The target is an Lrp/AsnC family transcriptional regulator from an unclassified Mucilaginibacter, and the sequence shown may be just one domain of it. Its site combines a helical surface with neighbouring strands and loops.

Target sequence: MINNKLDQTDYRILDLLQQDAWISHKAIAHAVNKSATAVNVRIRKLNEEGFIKCYKAIIDKKKIGRNLTGFVKVNLEKHTEVSLSSFMTEVIKLEEVMECYHITGDFDFLLRISINDMEEYRNVLMKKISNLPGIANFTSHFVIAEVKHETGFKFKGIGGG

Starting design, a 63-residue minibinder: MSKEEEIKRITRELREFIAYLRKAVRRFRKSGDPEERRRLLMEIKIDISAISFLREELRRVLQ

Co-folded model of the target and the binder:
């Protein structure tokens, strides 16, 4: 694999962008002691090479009425390639499923669901989750409190700056 | 939302889910079909989990 090594300046740029994607290239340039042109070139490279996958707003879910988060542990009847693929193909179509992980251990998939209220929770589980192909059983758990939710990476050695 | 409004909402939802659970249990007792019984057990588990969560919500509001 061709090595796309990032230097310390690149990591500092990523850190600043993680905290505020609206930060100006001028402000970044000042923070990293480079010209605005050099920063622009570096950011273009970071985007083009896929180090930055996308820019998205993070929405306050309570303000839009998404008040409930649940985790669903799913077991499939069979663990063949066809059975796993069939489940995965259908689960990604569900808008309420925010994340789905195929995991090791006592169950096969972990889903994180986002819903508005208890009635929607019931409908999603009974009408959508329970109808996914190959399900043997599932269990659900409500999030009582979101103790920590971190979206950014911490890069070692860049805080000296 | 006020504390009184929260208690009213939680109490309403508890009554609704208790009714769902009772109906599912009655149907389970009457059903002889293995597949229907399996589906009803899933429904019962969903309703119990919701009731458990709502009871915890109420407890926290009443503190």
């Amino acid at each position: 694999m061709i090595n796309n090594k990032l230097d310390q300046t690149d990591y500092r740029i990523l850190d600043l962008l993680q905290q505020d994607a609206w930060i100006s290239h001028k402000a970044i340039a000042h923070a990293v002691n480079k010209s605005a042109t050099a920063v622009n070139v570096r950011i273009r490279k970071l985007n083009e090479e896929g180090f930055i996958k996308c820019y998205k707003a993070i929405i306050d879910k309570k303000k839009i009425g998404r008040n409930l988060t649940g985790f669903v542990k799913v077991n499939l009847e069979k663990h063949t390639e066809v059975s796993l693929s069939s489940f995965m193909t259908e689960v990604i179509k569900l808008e309420e499923v925010m994340e789905c992980y195929h995991i090791t251990g006592d169950f096969d998939f972990l889903l994180r669901i986002s819903i508005n209220d208890m009635e929607e929770y019931r409908n999603v589980l009974m009408k959508k989750i329970s109808n996914l192909p190959g399900i043997a059983n599932f269990t659900s758990h409500f999030v009582i409190a979101e103790v920590k939710h971190e979206t950014g990476f911490k890069f070692k050695g860049i805080g000296g700056g | 939302m006020s504390k009184e409004e929260e208690i009213k909402r939680i109490t309403r939802e508890l009554r609704e889910f208790i009714a769902y659970l009772r109906k599912a249990v009655r149907r389970f007792r009457k059903s002889g079909d293995p597949e229907e019984r399996r589906r009803l057990l899933m429904e019962i588990k969903i309703d119990i989990s919701a009731i458990s969560f709502l009871r915890e919500e109420l407890r926290r509001v009443l503190q």

The target's helical surface includes M118, Y121, R122, L125 and M126, while its strands contribute L68, A136 through S140, and F142. The binder meets them with two helices, mostly helix 2. Below, residues numbered up to 63 are the binder's, and higher numbers are the target's. Every structure and outcome here comes from computation, not experiment.

## Trial 1: position 42

Q: What does M42→F, in helix 2, do to the starting design?

A: It ranks about the same. The aromatic ring rests against the target's F138, as methionine did, and binder K45 gains a hydrogen bond to N137. Either hydrophobic side chain seems acceptable, and the starting design stays.

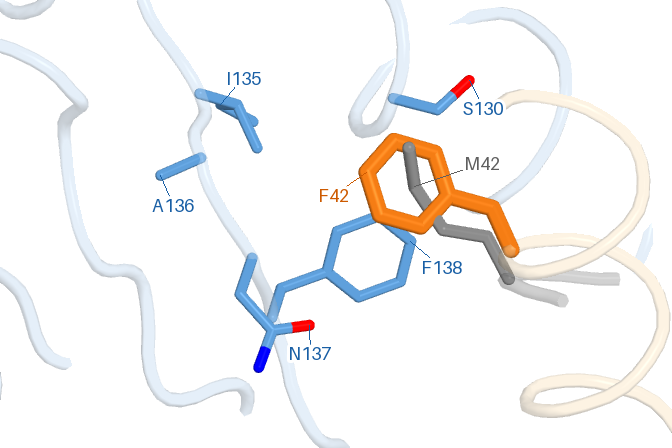
M42→F beside target residues I135, A136 and F138, with the old side chain gray, the new one orange and the target's residues blue. These views use one predicted model apiece and draw its polar contacts as dashes; the discussion ignores those that don't recur across predictions.

## Trial 2: positions 13, 45 and 53

Q: How does E13→K/K45→I/F53→G fare?

A: It ranks far worse, and no reliable pose emerges. Glycine removes the ring that lay against the target's L68, M118 and F142, while isoleucine cannot reproduce K45's side-chain hydrogen bonding. E13's charge is also reversed beside M118, so the blame cannot be assigned.

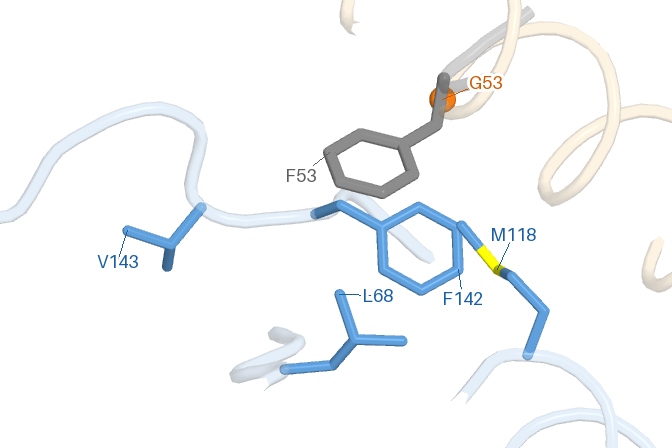
F53→G with target residues L68, M118 and F142.

## Trial 3: positions 38, 53 and 54

Q: What about R38→L/F53→W/L54→V, all in helix 2?

A: This is expected to hurt greatly, and the binder's placement becomes uncertain. Leucine cannot replace R38's hydrogen bonds to the target backbone at I135 and A136. Tryptophan may also crowd F53's hydrophobic patch, and valine has less reach toward M118.

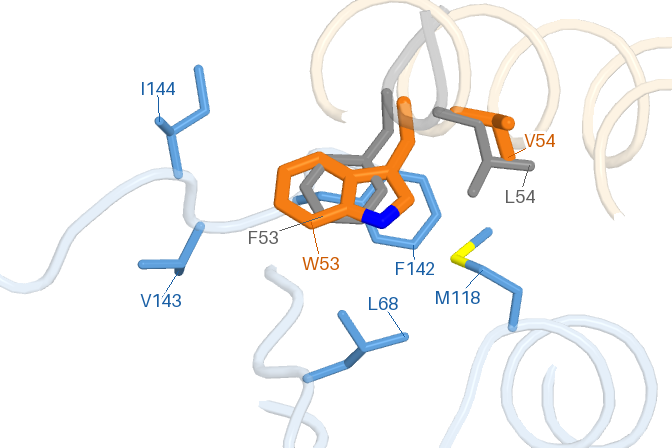
F53→W/L54→V with target residues L68, M118 and F142.

## Trial 4: positions 13, 50 and 60

Q: How does E13→S/A50→R/R60→K compare?

A: It ranks far worse, without a dependable model of the complex. A50 only grazed the target's M118 and F142, and a long, charged arginine may not fit there. The other substitutions shorten side chains that touched M118 and I144.

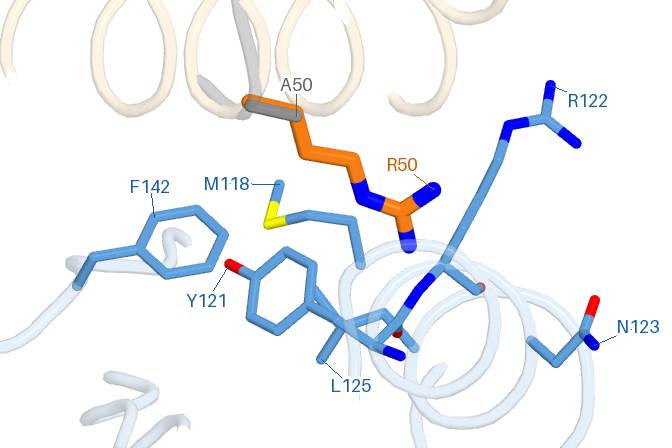
A50→R, overlaid on the earlier design's pose, with target residues M118, Y121 and F142.

## Trial 5: position 49

Q: Does S49→D, in helix 2, change the ranking?

A: The ranking is essentially unchanged. Aspartate keeps serine's hydrogen bond to the target's S140 backbone and sits more snugly against that residue. Binder K45 reaches T139, but L54 loses M118. The starting design remains the best design so far.

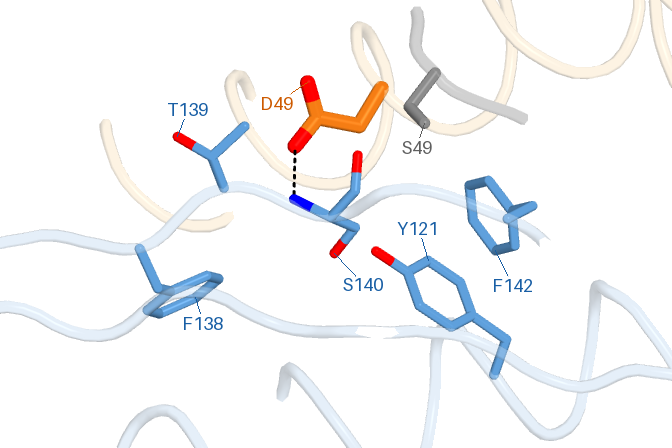
S49→D with target residues T139 and S140.

## Trial 6: positions 28, 42 and 49

Q: What happens with F28→Y/M42→F/S49→D?

A: The combination ranks better and becomes the best design so far. F42 now spreads across the target's I135, A136 and F138, D49 holds S140, and K45 both touches and hydrogen-bonds to T139. Position 28, in helix 1, makes no lasting target contact with either ring. Since M42→F and S49→D were each neutral alone, the gain may come from their pairing, from Y28 indirectly, or both.

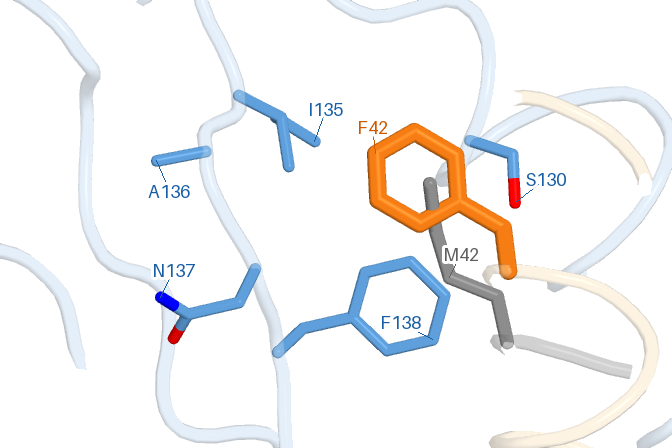
M42→F with target residues I135, A136 and F138.

## Trial 7: positions 13, 17 and 60

Q: Where does E13→N/F17→L/R60→E land?

A: It ranks far worse than the best design so far. In helix 1, N13 nearly loses the target's M118, and L17 keeps M118 but gives up R122. In helix 2, E60 only brushes I144. Binder A50 gains M118, but the smaller side chains probably leave the site less well covered.

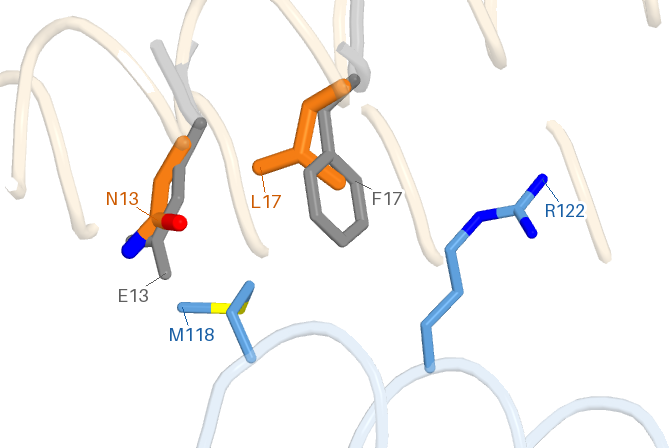
F17→L/E13→N with target residues M118 and R122.

## Trial 8: position 45

Q: What does K45→D, in helix 2, do?

A: It is expected to hurt. Lysine lay along the target's T139 and hydrogen-bonded to it, whereas aspartate makes no sustained contact. It is probably too short, and its charge may repel the binder's own D49, a helical turn away.

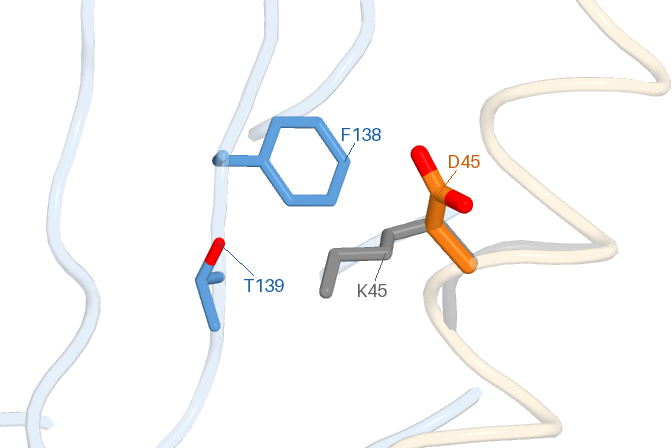
K45→D with target residues F138 and T139.

## Trial 9: positions 42, 46 and 53

Q: How does the hydrophobic set F42→W/I46→V/F53→M fare?

A: It ranks worse. W42 extends to the target's S130 and N137, V46 keeps isoleucine's hydrophobic neighbours but loses the backbone hydrogen bond to Y121, and M53 trades L68 for I144. Binder R39 gains hydrogen bonds to S130 and N131, but K45 lets go of T139 and D49 loses its bond to S140. The new contacts apparently do not repay the looser hold on the strand.

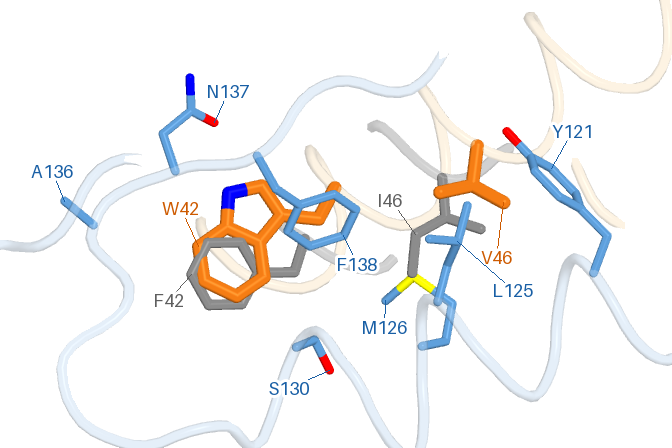
I46→V/F42→W with target residues Y121, L125, S130 and F138.

## Trial 10: positions 45, 46 and 49

Q: What follows from K45→T/I46→Y/D49→H?

A: The design ranks far worse and has no trustworthy pose. I46 nestled among the target's Y121, R122, L125, M126 and F138, where tyrosine may be too bulky. The side chains holding T139 and S140 change too, so the cause is unresolved.

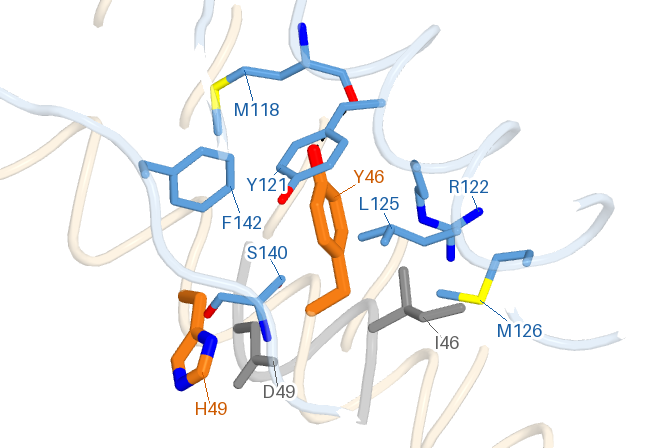
I46→Y/D49→H with target residues Y121, L125, M126 and S140.

## Trial 11: positions 42, 46 and 54

Q: And F42→W/I46→T/L54→A?

A: These substitutions are expected to hurt badly, and the complex cannot be modelled with confidence. Threonine puts a hydroxyl into I46's largely hydrophobic pocket, a plausible cost. Tryptophan also enlarges the ring beside the target's F138, while alanine trims a leucine that only skimmed M118.

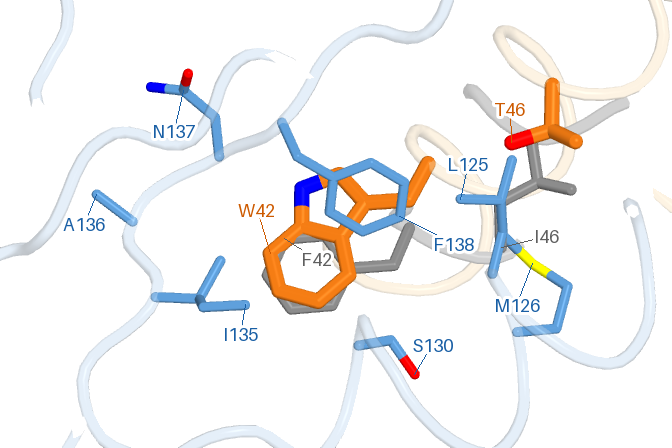
F42→W/I46→T with target residues L125, M126, I135 and F138.

## Trial 12: position 45

Q: What does K45→Q do?

A: It is expected to help, and it is carried forward. Glutamine still leans on the target's T139, though without lysine's hydrogen bond. Binder D49 also reaches T139, while F42 loses A136. These contacts do not clearly explain the gain, but alongside K45→D they suggest that reach matters more than positive charge.

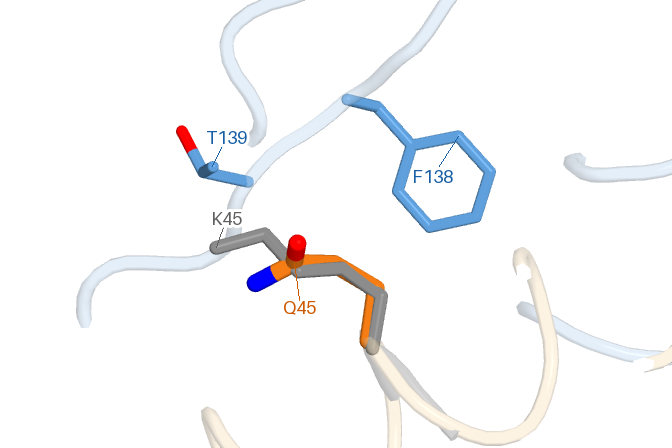
K45→Q with target residues F138 and T139.

## Trial 13: positions 18, 50 and 57

Q: How does I18→T/A50→G/E57→M compare?

A: It ranks better, and all three substitutions are kept. Position 18 in helix 1 and position 57 in helix 2 have no persistent target contact before or after. A50 touched the target's Y121, whereas G50 only grazes M118, Y121 and F142. Meanwhile, binder F17 gains Y121 and L54 settles against M118. Removing the methyl may let these neighbours close in, though glycine is not tested alone.

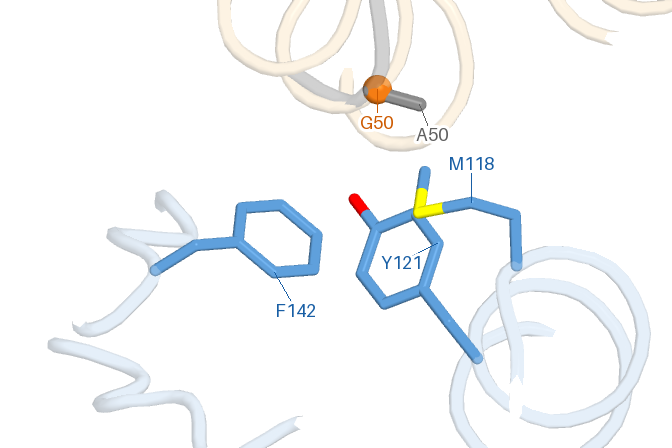
A50→G with target residues M118, Y121 and F142.

## Trial 14: positions 17, 49 and 60

Q: What comes of F17→I/D49→H/R60→Y?

A: A large drop in ranking follows. I17 keeps the target's M118 but loses Y121 and R122, Y60 leaves I144, and binder I46 loses its backbone hydrogen bond to Y121. H49 keeps the S140 bond and adds F138 and T139, while E56 and M57 pick up I144. The losses on the target's helix may outweigh these additions.

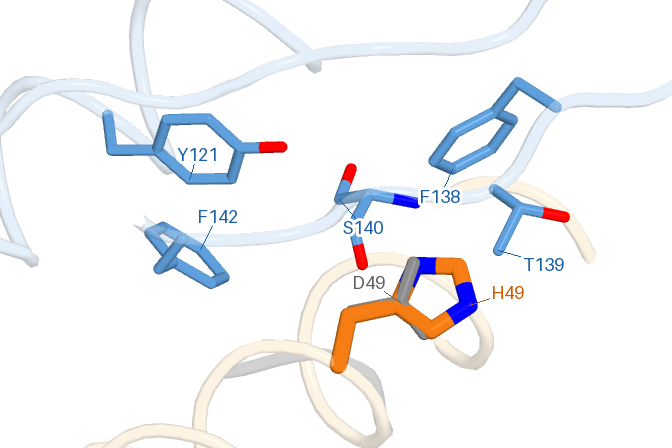
D49→H with target residues F138, T139 and S140.

## Trial 15: positions 13, 50 and 54

Q: How does E13→V/G50→S/L54→K do?

A: It ranks far worse. V13 and K54 still touch the target's M118, and S50 makes the same faint contacts as glycine. Yet binder F17 and I46 both lose Y121, despite new contacts elsewhere with E119, R122 and I144. Serine may hold the surfaces apart, or lysine's charge may sit poorly beside the hydrophobic M118.

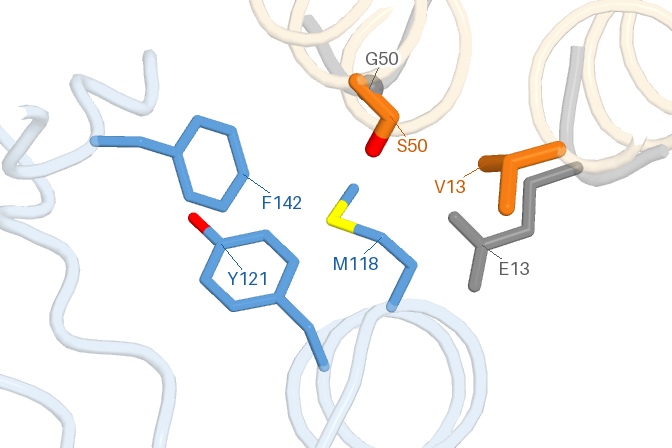
G50→S/E13→V with target residues M118, Y121 and F142.

## Trial 16: positions 46, 56 and 60

Q: What is the effect of I46→Q/E56→L/R60→L?

A: It is expected to hurt severely. Q46 hydrogen-bonds to the target's S140 but keeps only M126 of isoleucine's pocket. Binder F17 loses Y121, and R38 and F42 lose I135. L56 gains I144 as L60 slips from it. A polar side chain abandoning the hydrophobic centre is the likeliest cause, though it is not isolated.

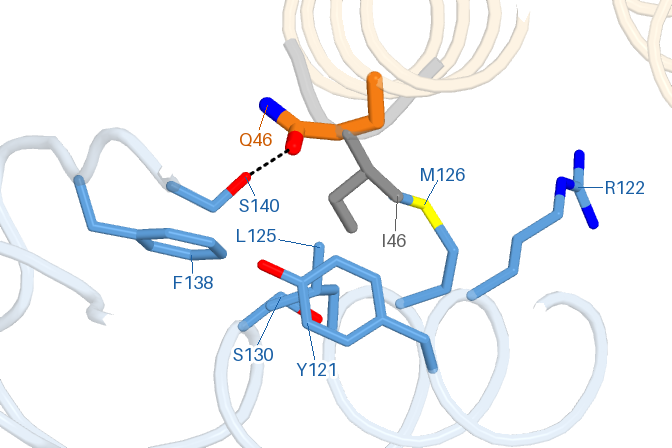
I46→Q with target residues Y121, L125, M126, F138 and S140.

## Trial 17: position 17

Q: What does F17→L, in helix 1, do on its own?

A: The design ranks worse. Phenylalanine covered the target's M118, Y121 and R122, whereas leucine loses Y121 and only brushes the others. Hydrophobicity alone seems insufficient here without the ring's reach and flat face.

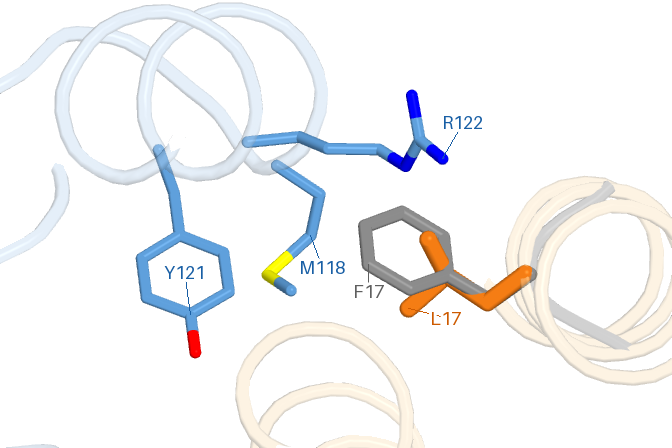
F17→L with target residues M118, Y121 and R122.

## The resulting design

The best design overall comes from trial 13 and carries I18→T/F28→Y/M42→F/K45→Q/S49→D/A50→G/E57→M. It ranks far better than the start, with a confidently predicted interface.

Final sequence: MSKEEEIKRITRELREFTAYLRKAVRRYRKSGDPEERRRLLFEIQIDIDGISFLREMLRRVLQ

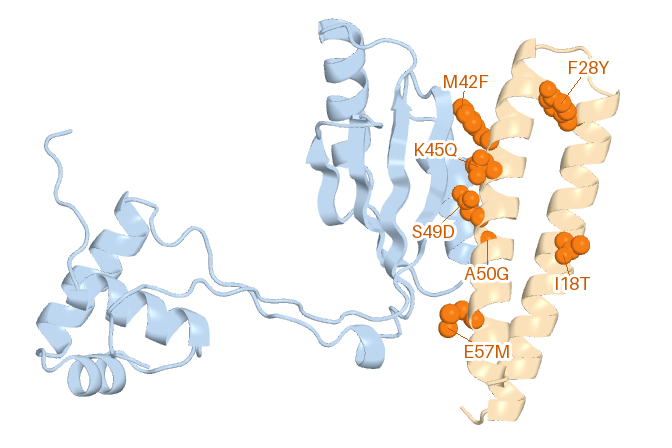
The whole final complex, with the target pale blue, the binder pale orange and side chains that differ from the start as orange spheres.

## What this target wants

The predictions favor a hydrophobic centre, with binder I46 between the target's helix and F138. Phenylalanines surround it: F17 against M118, Y121 and R122, F42 against I135 and F138, and F53 against L68, M118 and F142. L54 adds cover on M118, and position 50 appears to suit a very small residue.

Polar side chains are favored at the edges. Binder Q45 lies along T139, D49 and R38 hydrogen-bond to the target backbone at S140 and I135, and R39 bonds to N131. E43 and D47 form salt bridges with R122, though neither was varied. E13 and R60 rest against M118 and I144.

The clearest substitutions to avoid are leucine at 17 and aspartate at 45, each expected to hurt on its own. Polar or bulky residues at 46, larger ones at 50, tryptophan at 42 and replacements for E13, F53, L54 or R60 also look unfavorable, but that evidence comes only from combined substitutions.